The target was a bacterial EthD family reductase: MASLSVVYPRSPGATFDYDYYRTKHMPLVGQRWGDAGLTGGEALLGKFGPDGSQAPYFAIGIIHFDTSDSLRAALDGEHASEVIGDIRNFTDVQPIIQINERFVPEI

The starting binder was an antibody Fv: VH: QVQLVESGAEVKKPGSSVKVSCKASGGSLKLVSYSWVRQAPGRGLEWMGRFKPETGATNYAQNFPGRVTITADKSTSTVYMELRSLTSDDTAVYYCARSRPFQGFDVWGQGTMVTVSS VL: AIRMTQSPSTLSASVGDRVTITCRASQTFFNYLAWYQQKPGKAPKLLIYDAKTLQSGVPSRFSGSGSGTEFTLTISSLQPDDFATYYCQQEDPDGLVTFGQGTRLEIK

Folding the sequences together gives this model.
């Protein structure tokens, strides 16, 4: 089980369009990578730190795949440029992207 | 259709300042930036800084410490670049250019020649 | 700050030739690299963005390739209109923009 994390750091004067991200970008991810072993995803929209300070990230997108191979194939596949290229439509922040091993504890 | 029209050529003395204007016509203010790029005669392109109309934010190249100020007037859709403490090394064509995020500069002004001579 | 180097600095070629220009840049996952064409006395013209995406209105004989630290602009069959200077450009995560030093493409 593998996950792609896409982190959008907040910086002064940066733009992040939450409505486009929620209603356009995340659906596009599901539409383009749905047949590539995608098992789910979520987005964490930054509110504030536990002390009430400004959130350091606009958003954290997490995209789940059944295997590391399917995640790699999606990133190297025909839809990657469209999905990644759509980022410019909602933010001028360069995201930090990481490939993760997924661990789901029983709690 | 976005078009960028710059102010006319300038001749300046060393130690003075120049302020070049760039009037934008058309286009959205959302997720766009306007940059200034200069080119000395026979030399390459050198980015100077950007202005983001949506947020008012600026970002400057590190090789012009304290010498460049980029401002704008929303009522006239005009972006300005002021370069202070001119030397002969500042003789160049000054372009304004527009970009969307990570897309490069898809619209350019015609360029403003600034000549600095004693 | 991103360091960018183009090679060659000058390239001589004939109409009909296949030409290749290389840009070495800082590593980036997103390949936010652009290519420009500039003719004397004119502003630069965007050819390619995202390393490989052809800008609207640019002839299909132009193509981009590469990822990571090495990127290539290719002209598959050189035309008379293609003799110009070419620049690559990248933006770092802090939003600082850097251009390559340029490649002058001359008629042989």
């Amino acid at each position: 089980m593998a996950s792609l994390s896409v982190v959008y750091p907040r910086s002064p004067g940066a733009t992040f369009d939450y409505d486009y991200y929620r209603t356009k970008h995340m659906p596009l991810v599901g539409q383009r990578w749905g047949d590539a072993g995608l098992t789910g995803g979520e987005a964490l929209l930054g509110k504030f730190g536990p002390d009430g300070s400004q959130a350091p990230y606009f958003a954290i997108g997490i995209i789940h795949f059944d295997t590391s191979d399917s995640l790699r194939a999606a990133l190297d596949g025909e839809h990657a440029s469209e999905v990644i290229g759509d980022i410019r439509n909602f933010t001028d922040v360069q995201p930090i992207i990481q490939i993760n091993e997924r661990f789901v504890p029983e709690i | 259709q976005v078009q960028l029209v710059e102010s006319g050529a300038e001749v300046k003395k060393p130690g003075s300042s120049v302020k070049v204007s760039c009037k934008a016509s058309g286009g959205s203010l959302k997720l766009v930036s306007y940059s200034w790029v200069r080119q000395a005669p026979g030399r390459g392109l050198e980015w100077m800084g950007r202005f983001k109309p949506e947020t008012g934010a600026t970002n400057y190249a590190q090789n012009f410490p304290g010498r460049v100020t980029i401002t704008a007037d929303k009522s006239t859709s005009t972006v300005y670049m002021e370069l202070r403490s001119l030397t002969s090394d500042d003789t160049a064509v000054y372009y304004c250019a527009r970009s969307r995020p990570f897309q490069g500069f898809d619209v350019w002004g015609q360029g403003t020649m600034v000549t600095v001579s004693s | 700050a991103i360091r960018m180097t183009q090679s060659p600095s000058t390239l001589s070629a004939s109409v009909g030739d296949r030409v290749t220009i290389t840009c070495r840049a800082s590593q980036t996952f997103f390949n936010y690299l652009a290519w420009y064409q500039q003719k004397p006395g004119k502003a630069p013209k965007l050819l390619i963005y995202d390393a490989k995406t052809l800008q609207s209105g640019v002839p299909s004989r132009f193509s981009g390739s590469g990822s990571g630290t090495e990127f290539t602009l290719t002209i598959s069959s050189l035309q008379p209109d293609d003799f110009a200077t070419y620049y690559c450009q990248q933006e770092d995560p802090d939003g600082l923009v850097t251009f390559g030093q340029g490649t002058r493409l001359e008629i042989k």

The site comprised the target's helical Ser81, Ile84, Ile87, Arg88 and Asn89, and loop residues Ser11, Gly13 to Thr15, Asp17 and Phe90 to Pro95. Numbering is sequential along each chain, and residues without a chain name belong to the target. All structures and binding changes came from computation, not experiment.

In the first round, heavy-chain K52L with light-chain F30L and Y32K ranked far lower than the starting design and gave no reliable pose. Heavy-chain Lys52 had formed a salt bridge with Asp92 and a hydrogen bond to the Gly13 backbone, neither of which a leucine side chain can make. The two replaced rings had rested against Ile84, Gln94, Pro95 and Ile97.

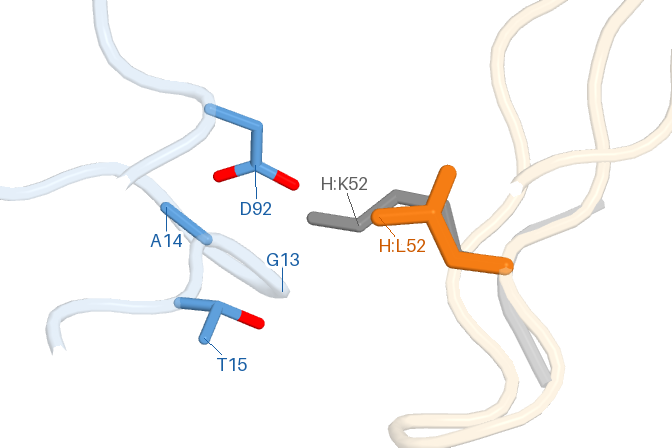
Heavy-chain K52L, laid onto the parent's pose near Gly13, Thr15 and Asp92, with the old side chain gray, the new one orange and target residues blue. Dashes in these pictures mark polar contacts in a single prediction; some don't hold up in repeat predictions, and the text doesn't count them.

Light-chain F30I, Y49S and E91G were predicted to impair binding severely, and the pose was uncertain. The first two removed aromatic rings from the hydrophobic Ile84, Pro95 and Ile97 patch and from Arg88, respectively. Light-chain Glu91 had bonded to Gln94 through its backbone, which glycine might have made too flexible.

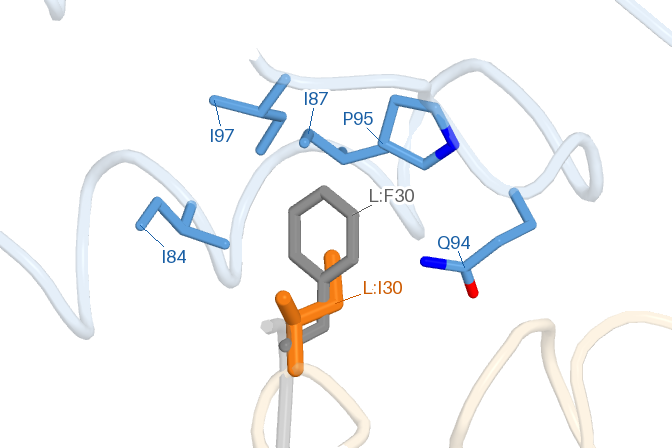
Light-chain F30I beside Ile84, Pro95 and Ile97.

Computed binding fell sharply with heavy-chain E54A and light-chain Y49S. Alanine could not keep the glutamate's hydrogen bond to Thr15, and serine lost the tyrosine's contact with Arg88. Backbone hydrogen bonds from heavy-chain Pro101 to Arg88 and light-chain Asp92 to Gln94 also disappeared, suggesting a wider loosening.

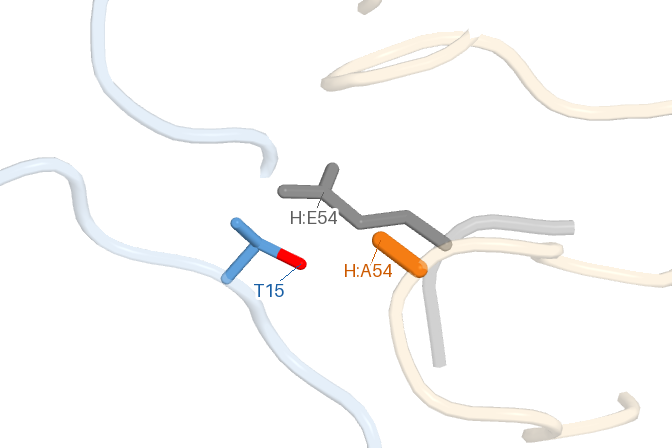
Heavy-chain E54A beside Thr15.

Heavy-chain L31Y, A57L and F102L were far inferior by the score, with no dependable pose. The first two put larger side chains where leucine had fitted against Thr15 and Asn89 to Thr91, and alanine against Gly13, so crowding was plausible. The third removed a ring lying along Asp92, Val93 and Gln94.

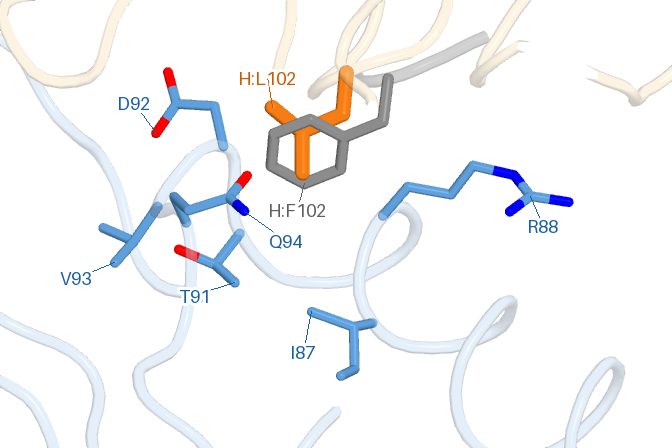
Heavy-chain F102L beside Asp92, Val93 and Gln94.

Heavy-chain F102H with light-chain P93D and G95R ranked far lower, and the complex could not be placed with confidence. Histidine offered a smaller, more polar ring to the Asp92 to Gln94 stretch, while the other substitutions added charges at positions that had made little or no contact.

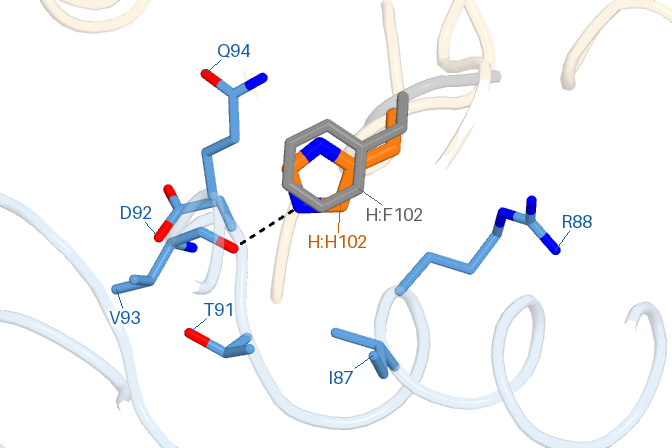
Heavy-chain F102H beside Asp92, Val93 and Gln94.

Heavy-chain F102W and Q103E with light-chain P93K were expected to enhance affinity, and this variant became the parent. Tryptophan kept the phenylalanine's contacts and extended to Ile87 and Arg88, while glutamate turned a glancing contact with Arg88 into a salt bridge. The new lysine, like the proline, only brushed Gln94. Heavy-chain Lys52 and Arg100 gained hydrogen bonds to Thr15 and the Arg88 backbone, respectively, although light-chain Glu91 lost its bond to Gln94. The larger ring and complementary charge were plausible contributors, but neither was tested alone.

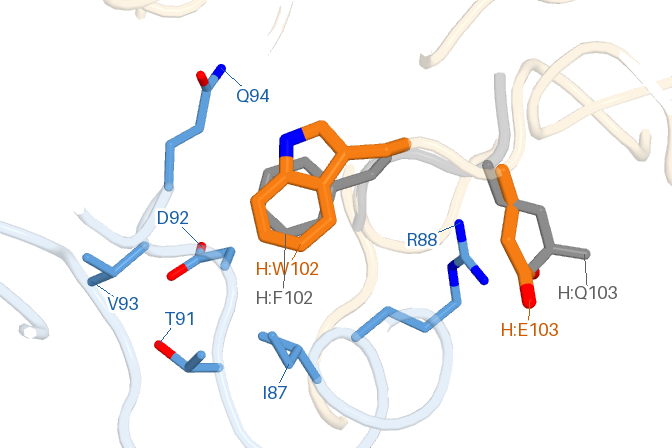
Heavy-chain F102W and Q103E among Ile87, Arg88 and Asp92 to Gln94.

Computed binding went down with heavy-chain W102F and light-chain Y32S and L96R. Phenylalanine no longer reached Ile87, and heavy-chain Glu54 lost its hold on Thr15. The serine gave up only a marginal contact with Arg88, and light-chain position 96 made no stable contact before or after.

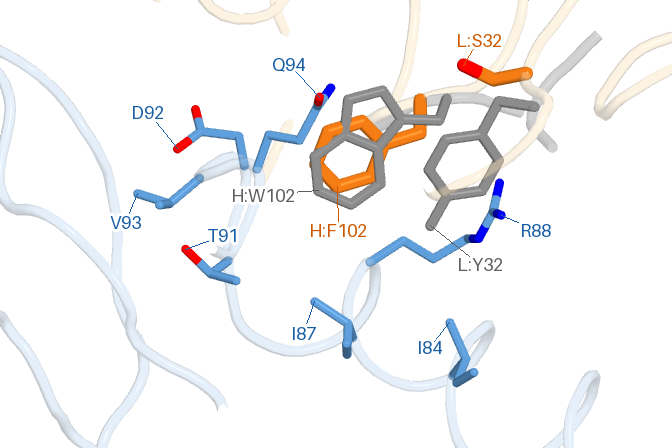
Heavy-chain W102F and light-chain Y32S near Ile87, Arg88 and Gln94.

Light-chain G95Y and L96I were predicted to improve binding and were carried forward. Where glycine had made no lasting contact, tyrosine lay against Asp92 and hydrogen-bonded to its backbone, although light-chain Asp92 lost its bond to Gln94. Isoleucine, like leucine, stayed clear of the target, making tyrosine the likelier contributor.

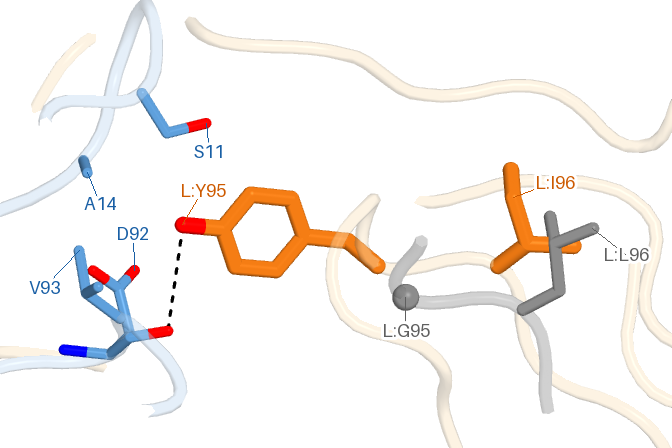
Light-chain G95Y and L96I near Ala14 and Asp92.

Heavy-chain R50G with light-chain Y32W and Y95F ranked lower than this new parent. Phenylalanine touched Ala14 and Asp92 but lacked the hydroxyl for the backbone bond. Glycine removed the arginine's faint contact with Asp92, and heavy-chain Lys52 lost its bonds to Gly13 and Thr15. Tryptophan added Pro95 to the existing Gln94 contact, but extra packing apparently did not offset the polar losses.

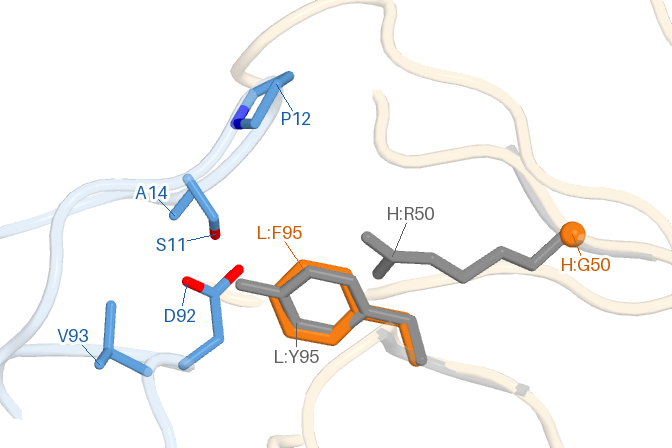
Light-chain Y95F and heavy-chain R50G near Ala14 and Asp92.

Heavy-chain D106E with light-chain Y32S and V97I was superior by the score and became the parent. Serine only grazed Gln94, against which tyrosine had packed, and the other two positions remained off the interface. Light-chain Asp92 regained its backbone bond to Gln94, while light-chain Phe30 lost contact with Ile97. These contacts did not clearly explain the gain.

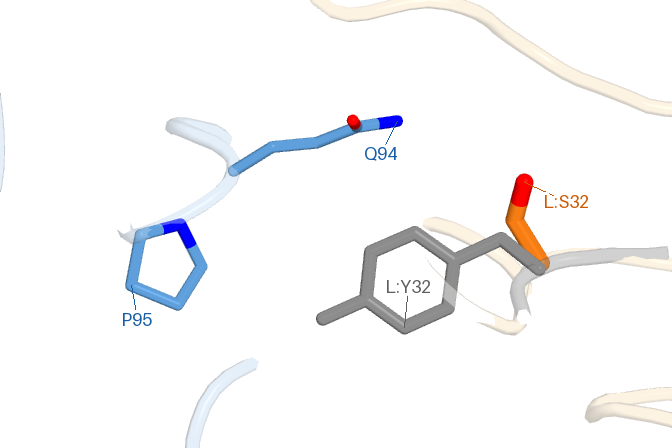
Light-chain Y32S beside Gln94 and Pro95.

Heavy-chain K52A and T55S with light-chain F30Y were expected to reduce affinity greatly. The antibody adopted a different pose, with the alanine and serine at Asp51 and the tyrosine just reaching Lys47. Removing the lysine that had linked Gly13, Thr15 and Asp92 may have released the original site, though the other substitutions could have contributed.

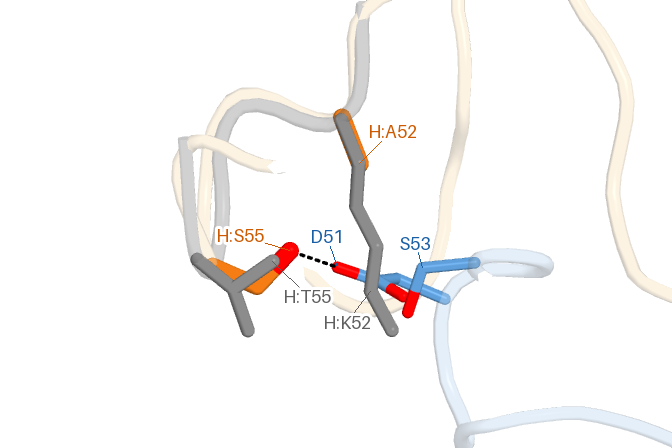
Heavy-chain K52A and T55S near Asp51 and Ser53, with the parent laid onto the new pose.

With heavy-chain T55S and P101N, computed binding dropped steeply. Serine preserved the threonine's contacts with Gly13, and asparagine kept the proline's contacts while adding hydrogen bonds to the Arg88 and Thr91 backbones. Some packing on Gly13, Asp17 and Asp92 was lost elsewhere. Proline's rigidity may have mattered more than extra bonds, but the contacts left the size of the drop unexplained.

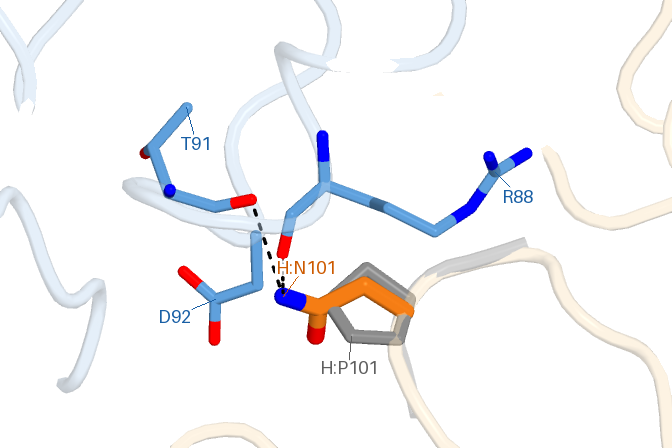
Heavy-chain P101N beside Arg88, Thr91 and Asp92.

Heavy-chain R50S with light-chain S32I and Y95P was predicted to impair binding. Proline lost both the tyrosine's packing and its hydrogen bond at Asp92, and serine lost the arginine's slight contact there. Isoleucine restored packing on Gln94, evidently without compensating.

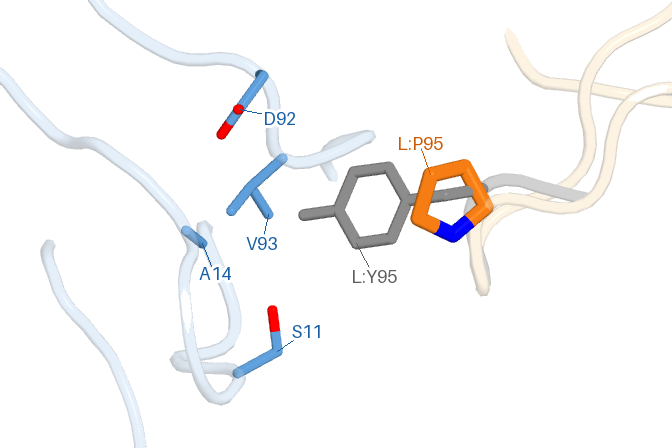
Light-chain Y95P near Ala14 and Asp92.

Heavy-chain L31Y and T55Q with light-chain Y95Q ranked far lower and yielded no credible pose. Tyrosine again replaced the leucine nestled against Thr15 and Asn89 to Asp92, and glutamine lengthened a side chain already close to Gly13, so either could have crowded the site. The light chain also lost its ring against Asp92.

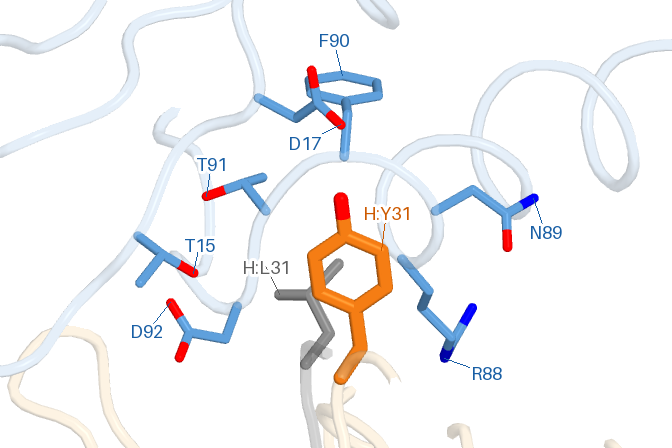
Heavy-chain L31Y beside Thr15 and Asn89 to Asp92.

Heavy-chain W102F with light-chain K93E was much inferior by the score. Phenylalanine again fell short of Ile87, and heavy-chain Arg100 lost its bond to the Arg88 backbone. Light-chain Tyr95 gained contacts with Gln94 as light-chain Phe30 and Glu91 lost theirs. The glutamate, like the lysine, scarcely met Gln94, although the charge reversal may have been unfavorable near the acidic Asp92.

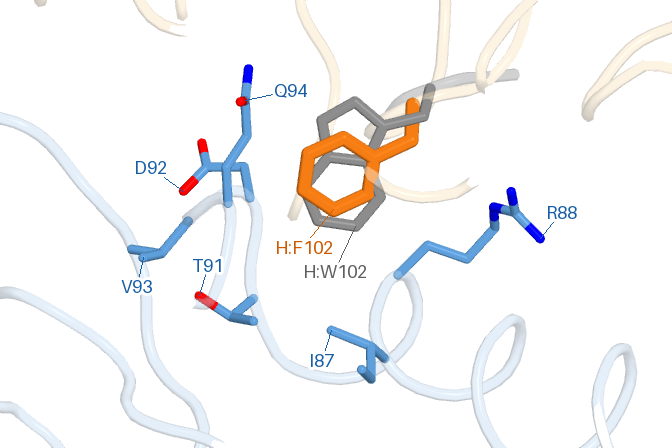
Heavy-chain W102F beside Ile87, Arg88 and Asp92 to Gln94.

The best design came from the tenth round and ranked far higher than the start, with a confidently predicted interface. It carried heavy-chain F102W, Q103E and D106E and light-chain Y32S, P93K, G95Y, L96I and V97I: VH: QVQLVESGAEVKKPGSSVKVSCKASGGSLKLVSYSWVRQAPGRGLEWMGRFKPETGATNYAQNFPGRVTITADKSTSTVYMELRSLTSDDTAVYYCARSRPWEGFEVWGQGTMVTVSS VL: AIRMTQSPSTLSASVGDRVTITCRASQTFFNSLAWYQQKPGKAPKLLIYDAKTLQSGVPSRFSGSGSGTEFTLTISSLQPDDFATYYCQQEDKDYIITFGQGTRLEIK

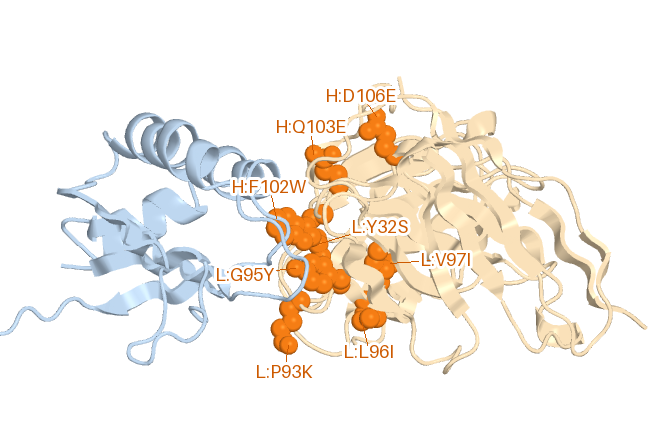
The final complex, with the target pale blue, the binder pale orange and substituted side chains as orange spheres.

Overall, the predictions favored a binder that engaged Arg88, Asp92 and Gln94 together, although no substitution was tested in isolation. Arg88 suited acidic partners at heavy-chain 103 and light-chain 50, with a large aromatic, tryptophan at heavy-chain 102, spanning from Ile87 to Gln94. Asp92 suited lysine at heavy-chain 52 and a hydrogen-bonding ring, tyrosine, at light-chain 95. Gln94 took backbone hydrogen bonds from light-chain 91 and 92, beside a phenylalanine at light-chain 30 covering Ile84 and Pro95. The Gly13 to Asp17 loop was held by heavy-chain Lys30, Lys52, Glu54 and Thr55. The predictions argued against variants that enlarged heavy-chain 31, 55 or 57, shrank the ring at heavy-chain 102, replaced heavy-chain Pro101 or light-chain Tyr49, or stripped polar partners from Thr15 and Asp92.